# An antibody Fv against a Paenibacillus tail terminator

The site on this Paenibacillus tail terminator posed a problem of mixed chemistry. Its exposed β-strands carried acidic, basic and hydrophobic side chains close together, so a binder had to cover nonpolar surface without leaving buried charges unpaired. Every structure and outcome described here came from a model's prediction, not from an experiment.

Target: MALISEIEAIEAFIRAKYPQASYEKQTVPEQPTPGLFVVRFLRDGRTLETGMHYRIDRDYQIIHFARYPEETMPVMSELSAAIYAEGGLPDVHMRFEGFGFAQPVLTENKIYATVGVLQTTVREMKPQRQYDKINHIHPRYV

Starting design: VH: EVQLQQSGPELVKPGASVKMSCKASGYTRNDLEFHWVKQKPGQGLEWIGYIDVVLGIKKYNEKFKGKATLTSDKSSSTAYMELSSLTSEDSAVYYCARLWFEGYWGQGTLVTVSA VL: DIVMTQSPATLSVTPGDRVSLSCRASQSINNRLHWYRQKSHESPRLLIKYATELDSGIPSRFSGSGSGSDFTLSINSVEPEDVGVYYCQNATFFDSTFGSGTKLEIK

Computed backbone of the complex, before any changes:
Amino acid sequence: MALISEIEAIEAFIRAKYPQASYEKQTVPEQPTPGLFVVRFLRDGRTLETGMHYRIDRDYQIIHFARYPEETMPVMSELSAAIYAEGGLPDVHMRFEGFGFAQPVLTENKIYATVGVLQTTVREMKPQRQYDKINHIHPRYV
Amino acid sequence: EVQLQQSGPELVKPGASVKMSCKASGYTRNDLEFHWVKQKPGQGLEWIGYIDVVLGIKKYNEKFKGKATLTSDKSSSTAYMELSSLTSEDSAVYYCARLWFEGYWGQGTLVTVSA
Amino acid sequence: DIVMTQSPATLSVTPGDRVSLSCRASQSINNRLHWYRQKSHESPRLLIKYATELDSGIPSRFSGSGSGSDFTLSINSVEPEDVGVYYCQNATFFDSTFGSGTKLEIK
């Protein structure tokens, strides 16, 4: 799975709950507006689980901006509940391993931001070798 | 290649303030954040807080609120920490680091508070 | 704050010994745990990231295990160059707190 399609899947998950919000990927605008969500990739780690699979651990930052703290804390609390209830995004073979968020902080733009971190795991198949072309790939699916 | 270059050692008197810097090279500006860590001679590592240069967000370990002030300059990829009302308890090496990523550390800034 | 508890405080060993260092988090941090070694007068050096992932250039005698709140750094056969203080670090986004350290000494 490409990293961009994973960010898009996470954004789509949030957008399904908050269709009226605005969204940005990776880049935080210089002047963020109240109601904006930003989904940012933070880091990637790969672990070879078998001769056939990688486990890919990825952390994403989910940032929600609001004029007042009481406008963003409930949003992030509801998002947290939705993340734990959903457990993952099957279309991109993603499992949600955890999510937490901090208290809102006042930014230099005089609006509040609530920052959360979504921990995920994805399994990807190693590139097929000659003998693998004869048979189906035998990965473990999320 | 990522590098964190810190400012040189400081010898200061009690009650004064000191401001130190940490400059990153090899980073993109969209994902720069800096952590600060204190280490007194012969003692362990103590997390002070961080500043997110892109968001302008800061978070402090409660122990260091009022003691440390974190600032940054986006255009130069530089983070700053100012320590105020210095006492002998503030004599330490202060590191800047990236602690959620690949564990990049600056070389440390020695602060000595001497009467 | 997430409190990181390390044990033992000091570990005195003979070269070739197998050793294990313990780190416990006050709440689950999944696998977001880093291990560092600090030699005298140096910056900490990353050994293990995300509980189990050996950093580039670190000898294979080092390994990490654990998840959730209980973590172990193991050195299969200690070498004299392994002397130093070992720290675990909470690698979650919220806090980046450290354990108190384990000093590894050669007898």
């Amino acid at each position: 799975m490409a990293l961009i399609s994973e960010i898009e899947a996470i954004e789509a998950f949030i957008r399904a709950k908050y269709p009226q919000a605005s969204y940005e990927k990776q880049t935080v605008p210089e002047q963020p507006t109240p109601g904006l969500f930003v989904v940012r990739f933070l880091r990637d780690g790969r672990t070879l689980e078998t001769g056939m699979h990688y486990r890919i651990d990825r952390d994403y930052q989910i940032i929600h901006f609001a004029r007042y703290p009481e406008e963003t804390m409930p949003v992030m609390s509801e998002l947290s509940a939705a993340i734990y209830a959903e457990g993952g995004l099957p279309d991109v073979h993603m499992r949600f391993e955890g999510f937490g968020f901090a208290q809102p902080v006042l930014t230099e733009n005089k609006i509040y931001a609530t920052v959360g971190v979504l921990q995920t795991t994805v399994r990807e198949m190693k590139p097929q070798r000659q003998y693998d072309k004869i048979n189906h790939i035998h990965p473990r699916y999320v | 290649e990522v590098q964190l270059q810190q400012s040189g050692p400081e010898l200061v008197k009690p009650g004064a303030s000191v401001k130190m810097s940490c400059k990153a090279s090899g980073y993109t500006r969209n994902d720069l954040e800096f952590h600060w860590v204190k280490q007194k001679p012969g003692q362990g590592l103590e997390w002070i807080g961080y500043i997110d240069v892109v968001l302008g967000i800061k978070k402090y370990n409660e122990k260091f609120k009022g003691k440390a002030t974190l600032t940054s300059d986006k255009s130069s990829s530089t983070a700053y920490m100012e320590l105020s009302s210095l006492t002998s308890e503030d004599s330490a090496v202060y590191y800047c680091a990236r602690l959620w990523f690949e564990g990049y550390w600056g070389q440390g800034t020695l602060v000595t508070v001497s009467a | 704050d997430i409190v990181m508890t390390q044990s033992p405080a000091t570990l005195s060993v003979t070269p070739g010994d197998r050793v294990s260092l313990s780190c416990r988090a006050s709440q689950s941090i999944n696998n977001r745990l880093h291990w560092y070694r600090q030699k005298s007068h140096e910056s900490p050096r990353l050994l293990i990231k995300y509980a189990t992932e050996l950093d580039s250039g670190i000898p294979s005698r080092f390994s990490g295990s654990g998840s959730g709140s209980d973590f172990t750094l193991s050195i299969n056969s200690v070498e004299p160059e392994d002397v130093g203080v070992y720290y675990c670090q909470n690698a979650t986004f919220f806090d980046s707190t450290f354990g108190s350290g384990t000093k590894l000494e050669i007898k």

Residues are numbered sequentially along each chain, not by an antibody scheme.

## The hydrophobic contacts and CDR-L1

Trial 1 combined heavy-chain D to Q at position 31, heavy-chain L to F at position 55 and light-chain R to Q at position 32. Heavy-chain D31 had grazed target R40, and L55 had rested against target V28 and I63. Light-chain R32 had formed a salt bridge with target D59, lying against Q119 and near R43. The calculation strongly disfavored the set. No reliable pose emerged, so crowding by the new ring and loss of the salt bridge remained only possible explanations.

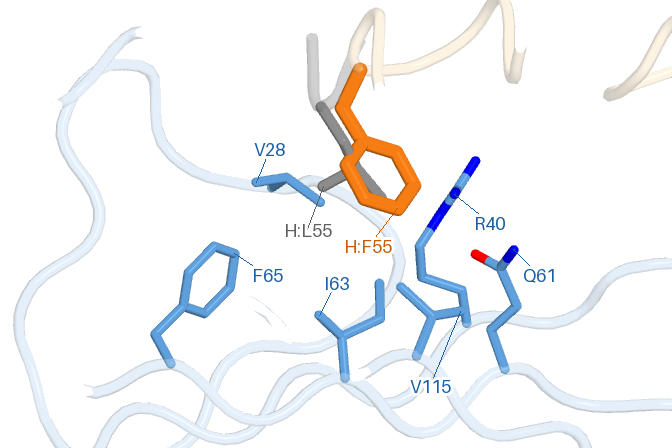
Heavy-chain L to F at position 55, with the old side chain gray, the new one orange and target residues, including V28, I63 and F65, blue. Throughout, dashed lines are the polar contacts of just the one model drawn; the text follows the consensus of the predictions, so the two can differ.

Trial 2 changed light-chain F to L at position 93, where the ring had lain against target L42 and V117. The variant was predicted to bind more weakly. It could not be placed with confidence, but the smaller leucine may have covered this nonpolar patch less well.

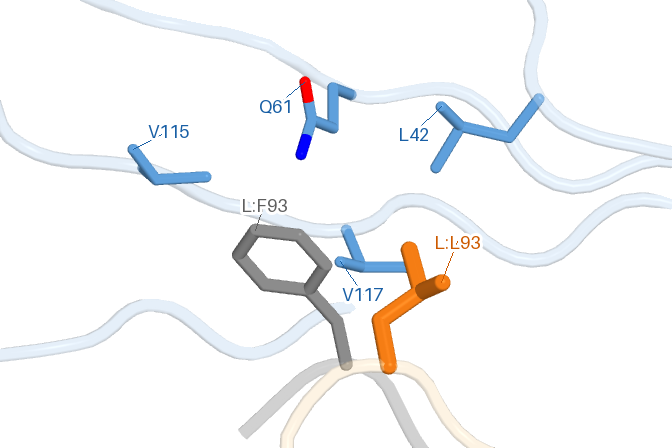
Light-chain F to L at position 93, near target L42 and V117.

In trial 3, light-chain N to T at position 30 replaced an amide hydrogen-bonded to target Q119 and the E97 backbone. The prediction hardly moved, and the starting design remained the running best. Threonine only brushed target Q119, suggesting that those bonds brought little net benefit.

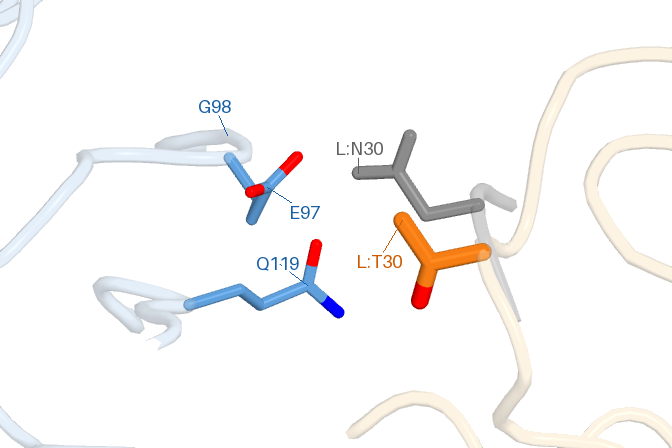
Light-chain N to T at position 30, beside target E97, G98 and Q119.

Trial 4 made light-chain N to R at position 31, where asparagine had scarcely reached target R55 and D57. The calculation favored it, and it became the running best. Arginine formed a salt bridge with target D57, hydrogen-bonded to T47 and lay against R55. Light-chain R32 also gained a salt bridge to target D57. The new pairings probably outweighed repulsion from target R55.

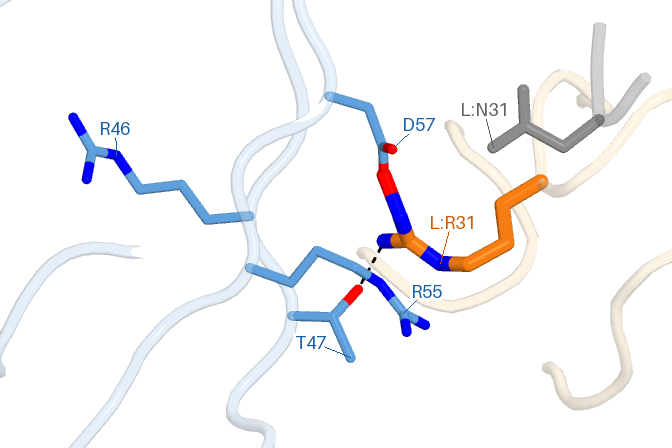
Light-chain N to R at position 31, with target T47, R55 and D57.

## Around target R40, L42 and R43

Trial 5 tested heavy-chain W to N at position 100, removing an indole that had leaned on target L42. Predicted binding was about the same, and tryptophan stayed. Asparagine hydrogen-bonded to target R43, while heavy-chain D31 lost a salt bridge to target R40. The gains and losses may have cancelled.

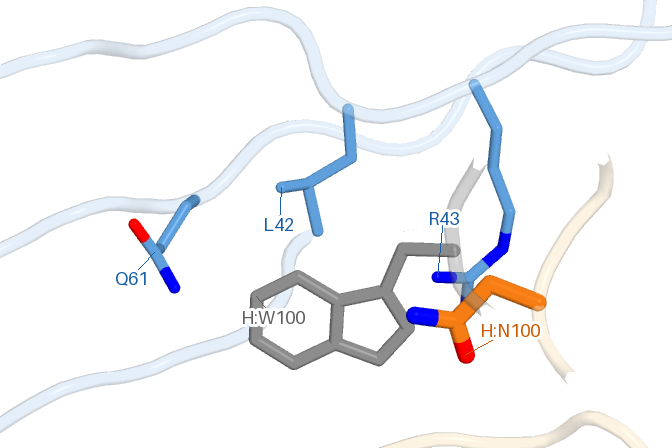
Heavy-chain W to N at position 100, near target L42, R43 and Q61.

Trial 6 joined heavy-chain D to A at position 52, heavy-chain F to Y at position 101 and light-chain R to F at position 31. In the running best, these residues had respectively skimmed target R40, covered L42, and engaged T47, R55 and D57. This design was predicted to bind far more weakly. It gave no dependable pose. Phenylalanine could not have kept the salt bridge to target D57, though the other substitutions may also have hurt.

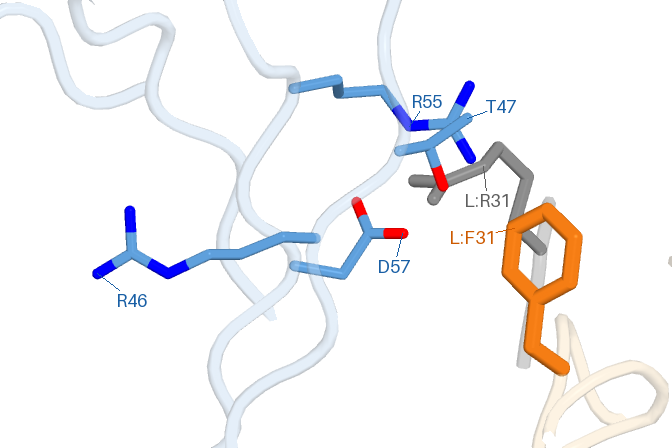
Light-chain R to F at position 31, with target T47, R55 and D57.

Trial 7 introduced light-chain A to Q at position 91, whose backbone had hydrogen-bonded to target R43. The variant was predicted to bind more tightly and was carried forward. Glutamine made only glancing contact with target R43 and Q119, which did not explain the gain. The Fv may have settled differently: heavy-chain N30 gained contacts with target T27 and R40, and heavy-chain K74 paired with target E108, although heavy-chain D31 lost its salt bridge.

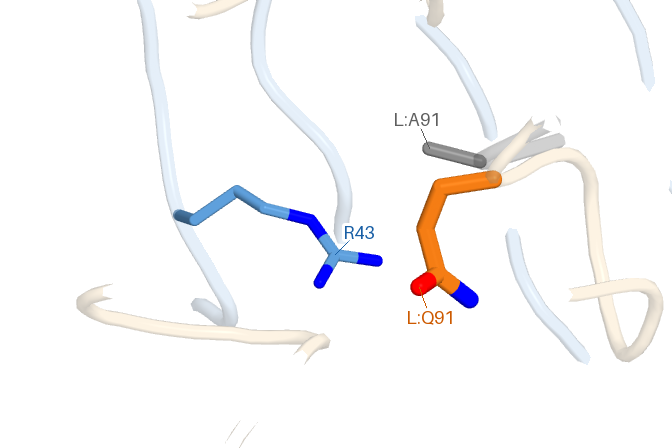
Light-chain A to Q at position 91, beside target R43.

## The light-chain loops across the strands

Trial 8 made light-chain T to A at position 52, which had hydrogen-bonded to target T47. The calculation had no clear preference, so threonine was retained. Alanine still sat against target T47, suggesting that simple contact could stand in for the bond.

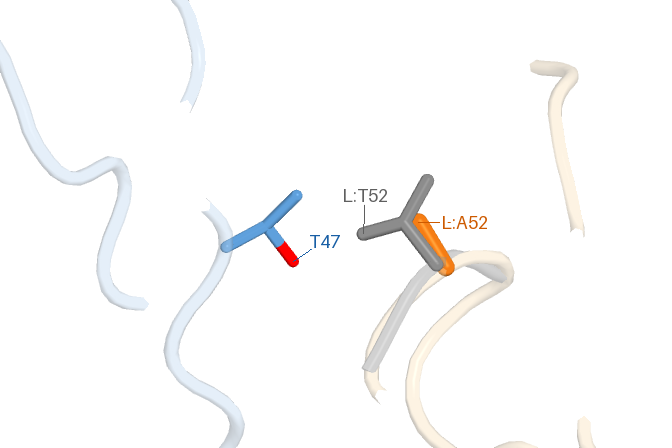
Light-chain T to A at position 52, beside target T47.

Trial 9 combined heavy-chain I to M at position 57 with light-chain R to H at position 32 and F to N at position 94. The isoleucine had contacted target V105 and V115. The arginine had paired with target D57 and D59, bonded to the R58 and T120 backbones and lain against Q119. The phenylalanine had covered target F101, A102 and V115 through V117.

The combination was heavily disfavored by the calculation. Methionine kept the same partners, but histidine held only target Q119, and asparagine barely reached the hydrophobic patch. The light-chain losses were the likelier causes, though neither was isolated.

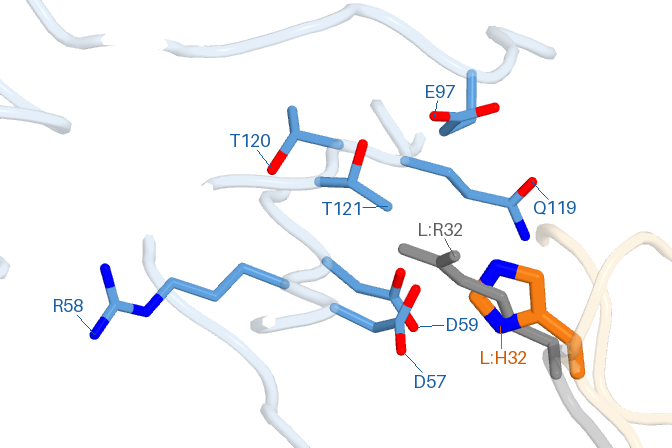
Light-chain R to H at position 32, among target D57, R58, D59, Q119 and T120.

Trial 10 changed N to D at position 30 in both chains, along with light-chain F to Y at position 94. Heavy-chain N30 had contacted target T27 and R40, light-chain N30 had met target E97 and Q119, and light-chain F94 had occupied its hydrophobic patch. Weaker binding was predicted. The heavy-chain aspartate made only faint contacts, the light-chain aspartate paired with target R55 but sat near D57 and E97, and tyrosine lost target F101 and G116. Charge repulsion and poorer packing could both have contributed.

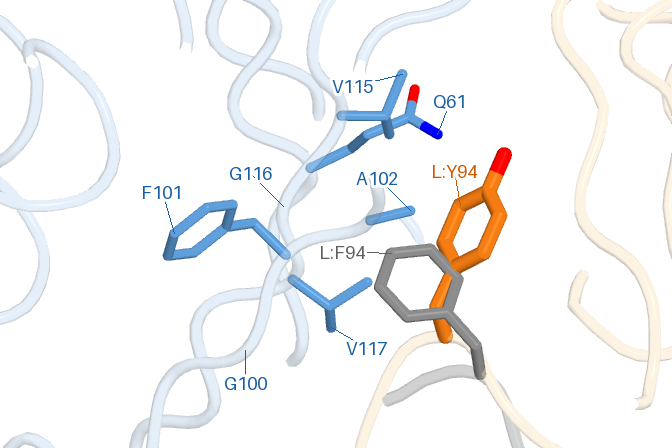
Light-chain F to Y at position 94, with target F101, A102, V115 and V117.

## The heavy-chain loops and their neighbors

Trial 11 made heavy-chain V to A at position 54, which had rested on target V28. Predicted binding was essentially unchanged, as was the running best. Alanine only grazed target R40, and heavy-chain N30 lost its backbone bond to that residue. Neither lost contact seemed essential.

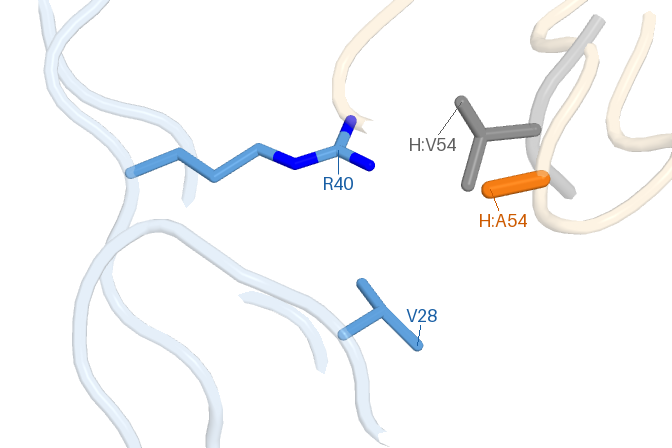
Heavy-chain V to A at position 54, near target V28 and R40.

Trial 12 grouped three heavy-chain substitutions: E to L at position 33, V to A at position 54 and F to Q at position 101. The glutamate had lacked a steady target partner, the valine had touched target V28, and the phenylalanine had covered target L42. Favored by the calculation, this became the running best.

Heavy-chain Q101 made a backbone hydrogen bond to target R43, which also gained bonds from light-chain H34 and Q91. Leucine lightly touched target L42 and Q61, and alanine brushed E108. Removing an unpaired charge and better surrounding target R43 may have helped, but no single substitution could be credited.

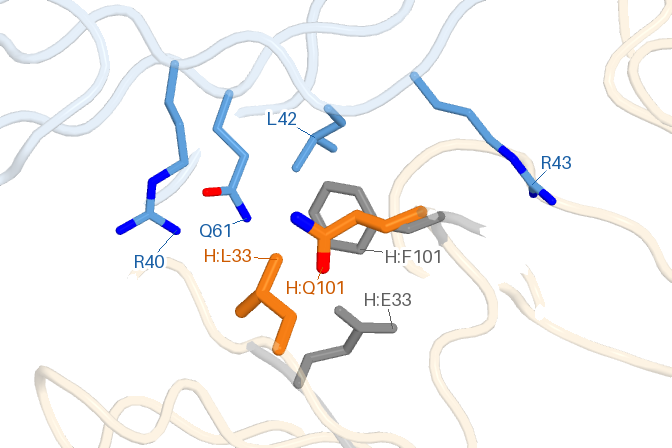
Heavy-chain F to Q at position 101 and E to L at position 33, with target R40, L42, R43 and Q61.

Trial 13 tested heavy-chain W to D at position 100, where the indole by then only skimmed target L42, R43 and Q61. The calculation disfavored it. Aspartate formed no salt bridge with target R43, and light-chain Q91 lost its bond to that arginine. Since neutral asparagine had been tolerated in an earlier design, the likely cost was desolvating an unpaired charge.

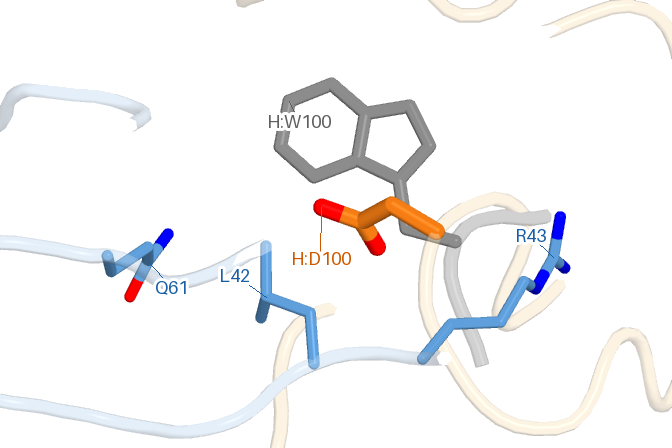
Heavy-chain W to D at position 100, near target L42, R43 and Q61.

Trial 14 combined heavy-chain W to D at position 100 with light-chain T to A at position 52 and F to K at position 93. The tryptophan had made the same faint contacts, the threonine had bonded to target T47, and the phenylalanine had spanned target G98 through G100, V117 and Q119. The design was predicted to bind more weakly. Aspartate remained unpaired and alanine barely met target T47, while lysine kept the ring's partners, perhaps through its methylene chain. Aspartate alone had been disfavored, so lysine's own effect stayed unclear.

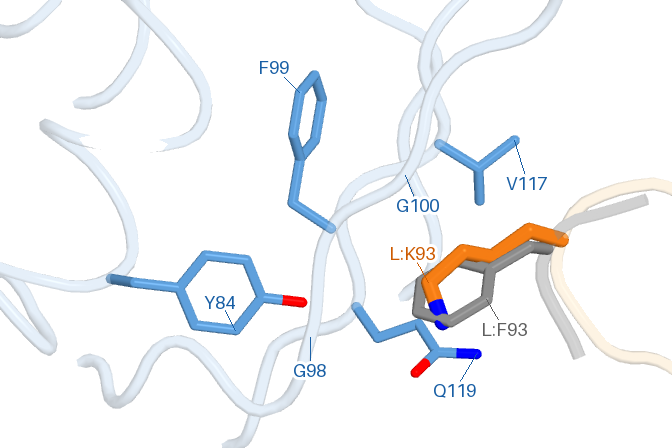
Light-chain F to K at position 93, with target G98, F99, G100, V117 and Q119.

## CDR-L1 and target Q119

Trial 15 brought together heavy-chain G to P at position 103 and light-chain N to H at position 30 and R to L at position 32. The glycine had grazed target R43, the asparagine had bonded to target Q119, and the arginine had held its network around target D57 and D59. Much weaker binding was predicted. No trustworthy pose was found. Leucine could not have supplied the salt bridges, and proline may also have distorted CDR-H3.

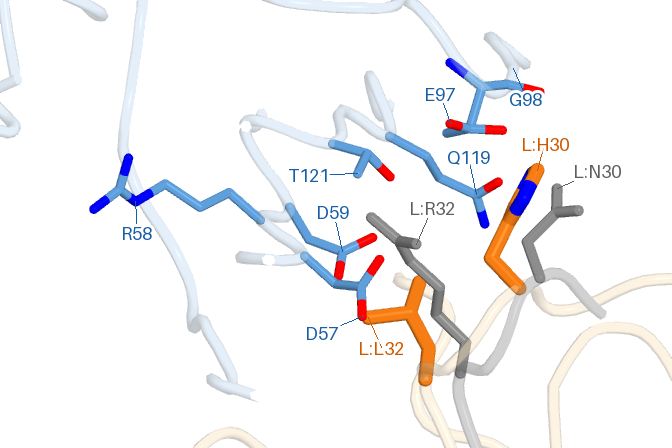
Light-chain R to L at position 32 and N to H at position 30, laid onto the earlier design's pose near target D57, D59, E97 and Q119.

Trial 16 changed light-chain N to L at position 30, replacing the amide bonded to target Q119. The calculation rated the two designs about equally, and asparagine stayed. Leucine only brushed target E97 and Q119, again suggesting that this bond was dispensable.

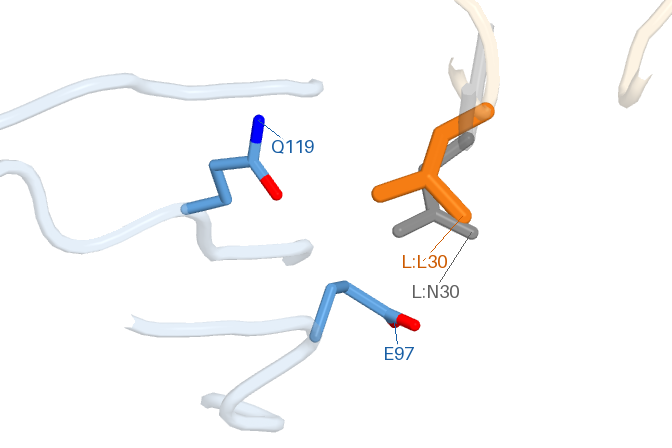
Light-chain N to L at position 30, beside target E97 and Q119.

## The whole interface

The overall best design came from trial 12 and was strongly favored over the start, with a confidently predicted interface. It carried light-chain R31 and Q91 and heavy-chain L33, A54 and Q101.

Final design: VH: EVQLQQSGPELVKPGASVKMSCKASGYTRNDLLFHWVKQKPGQGLEWIGYIDVALGIKKYNEKFKGKATLTSDKSSSTAYMELSSLTSEDSAVYYCARLWQEGYWGQGTLVTVSA VL: DIVMTQSPATLSVTPGDRVSLSCRASQSINRRLHWYRQKSHESPRLLIKYATELDSGIPSRFSGSGSGSDFTLSINSVEPEDVGVYYCQNQTFFDSTFGSGTKLEIK

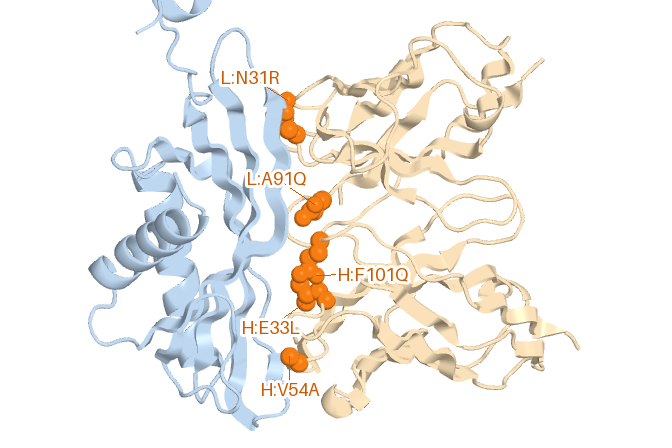
The final complex, with the target pale blue, the binder pale orange and side chains that differ from the start as orange spheres.

The predictions favored arginines at light-chain positions 31 and 32, facing target D57 and D59. Position 31 was tested alone, whereas every replacement at 32 came within a strongly disfavored combination. They also favored phenylalanines at light-chain positions 93 and 94 over the patch around target V117, with the evidence for 94 again coming from combinations. Around target R43, the preferred design offered neutral hydrogen-bonding partners, including light-chain Q91 and the backbone of heavy-chain Q101.

Light-chain positions 30 and 52 and heavy-chain position 54 tolerated the neutral substitutions tried singly. The predictions argued against aspartate at heavy-chain position 100, leucine at light-chain position 93, and combinations that removed either arginine or placed another acid beside target D57 and E97.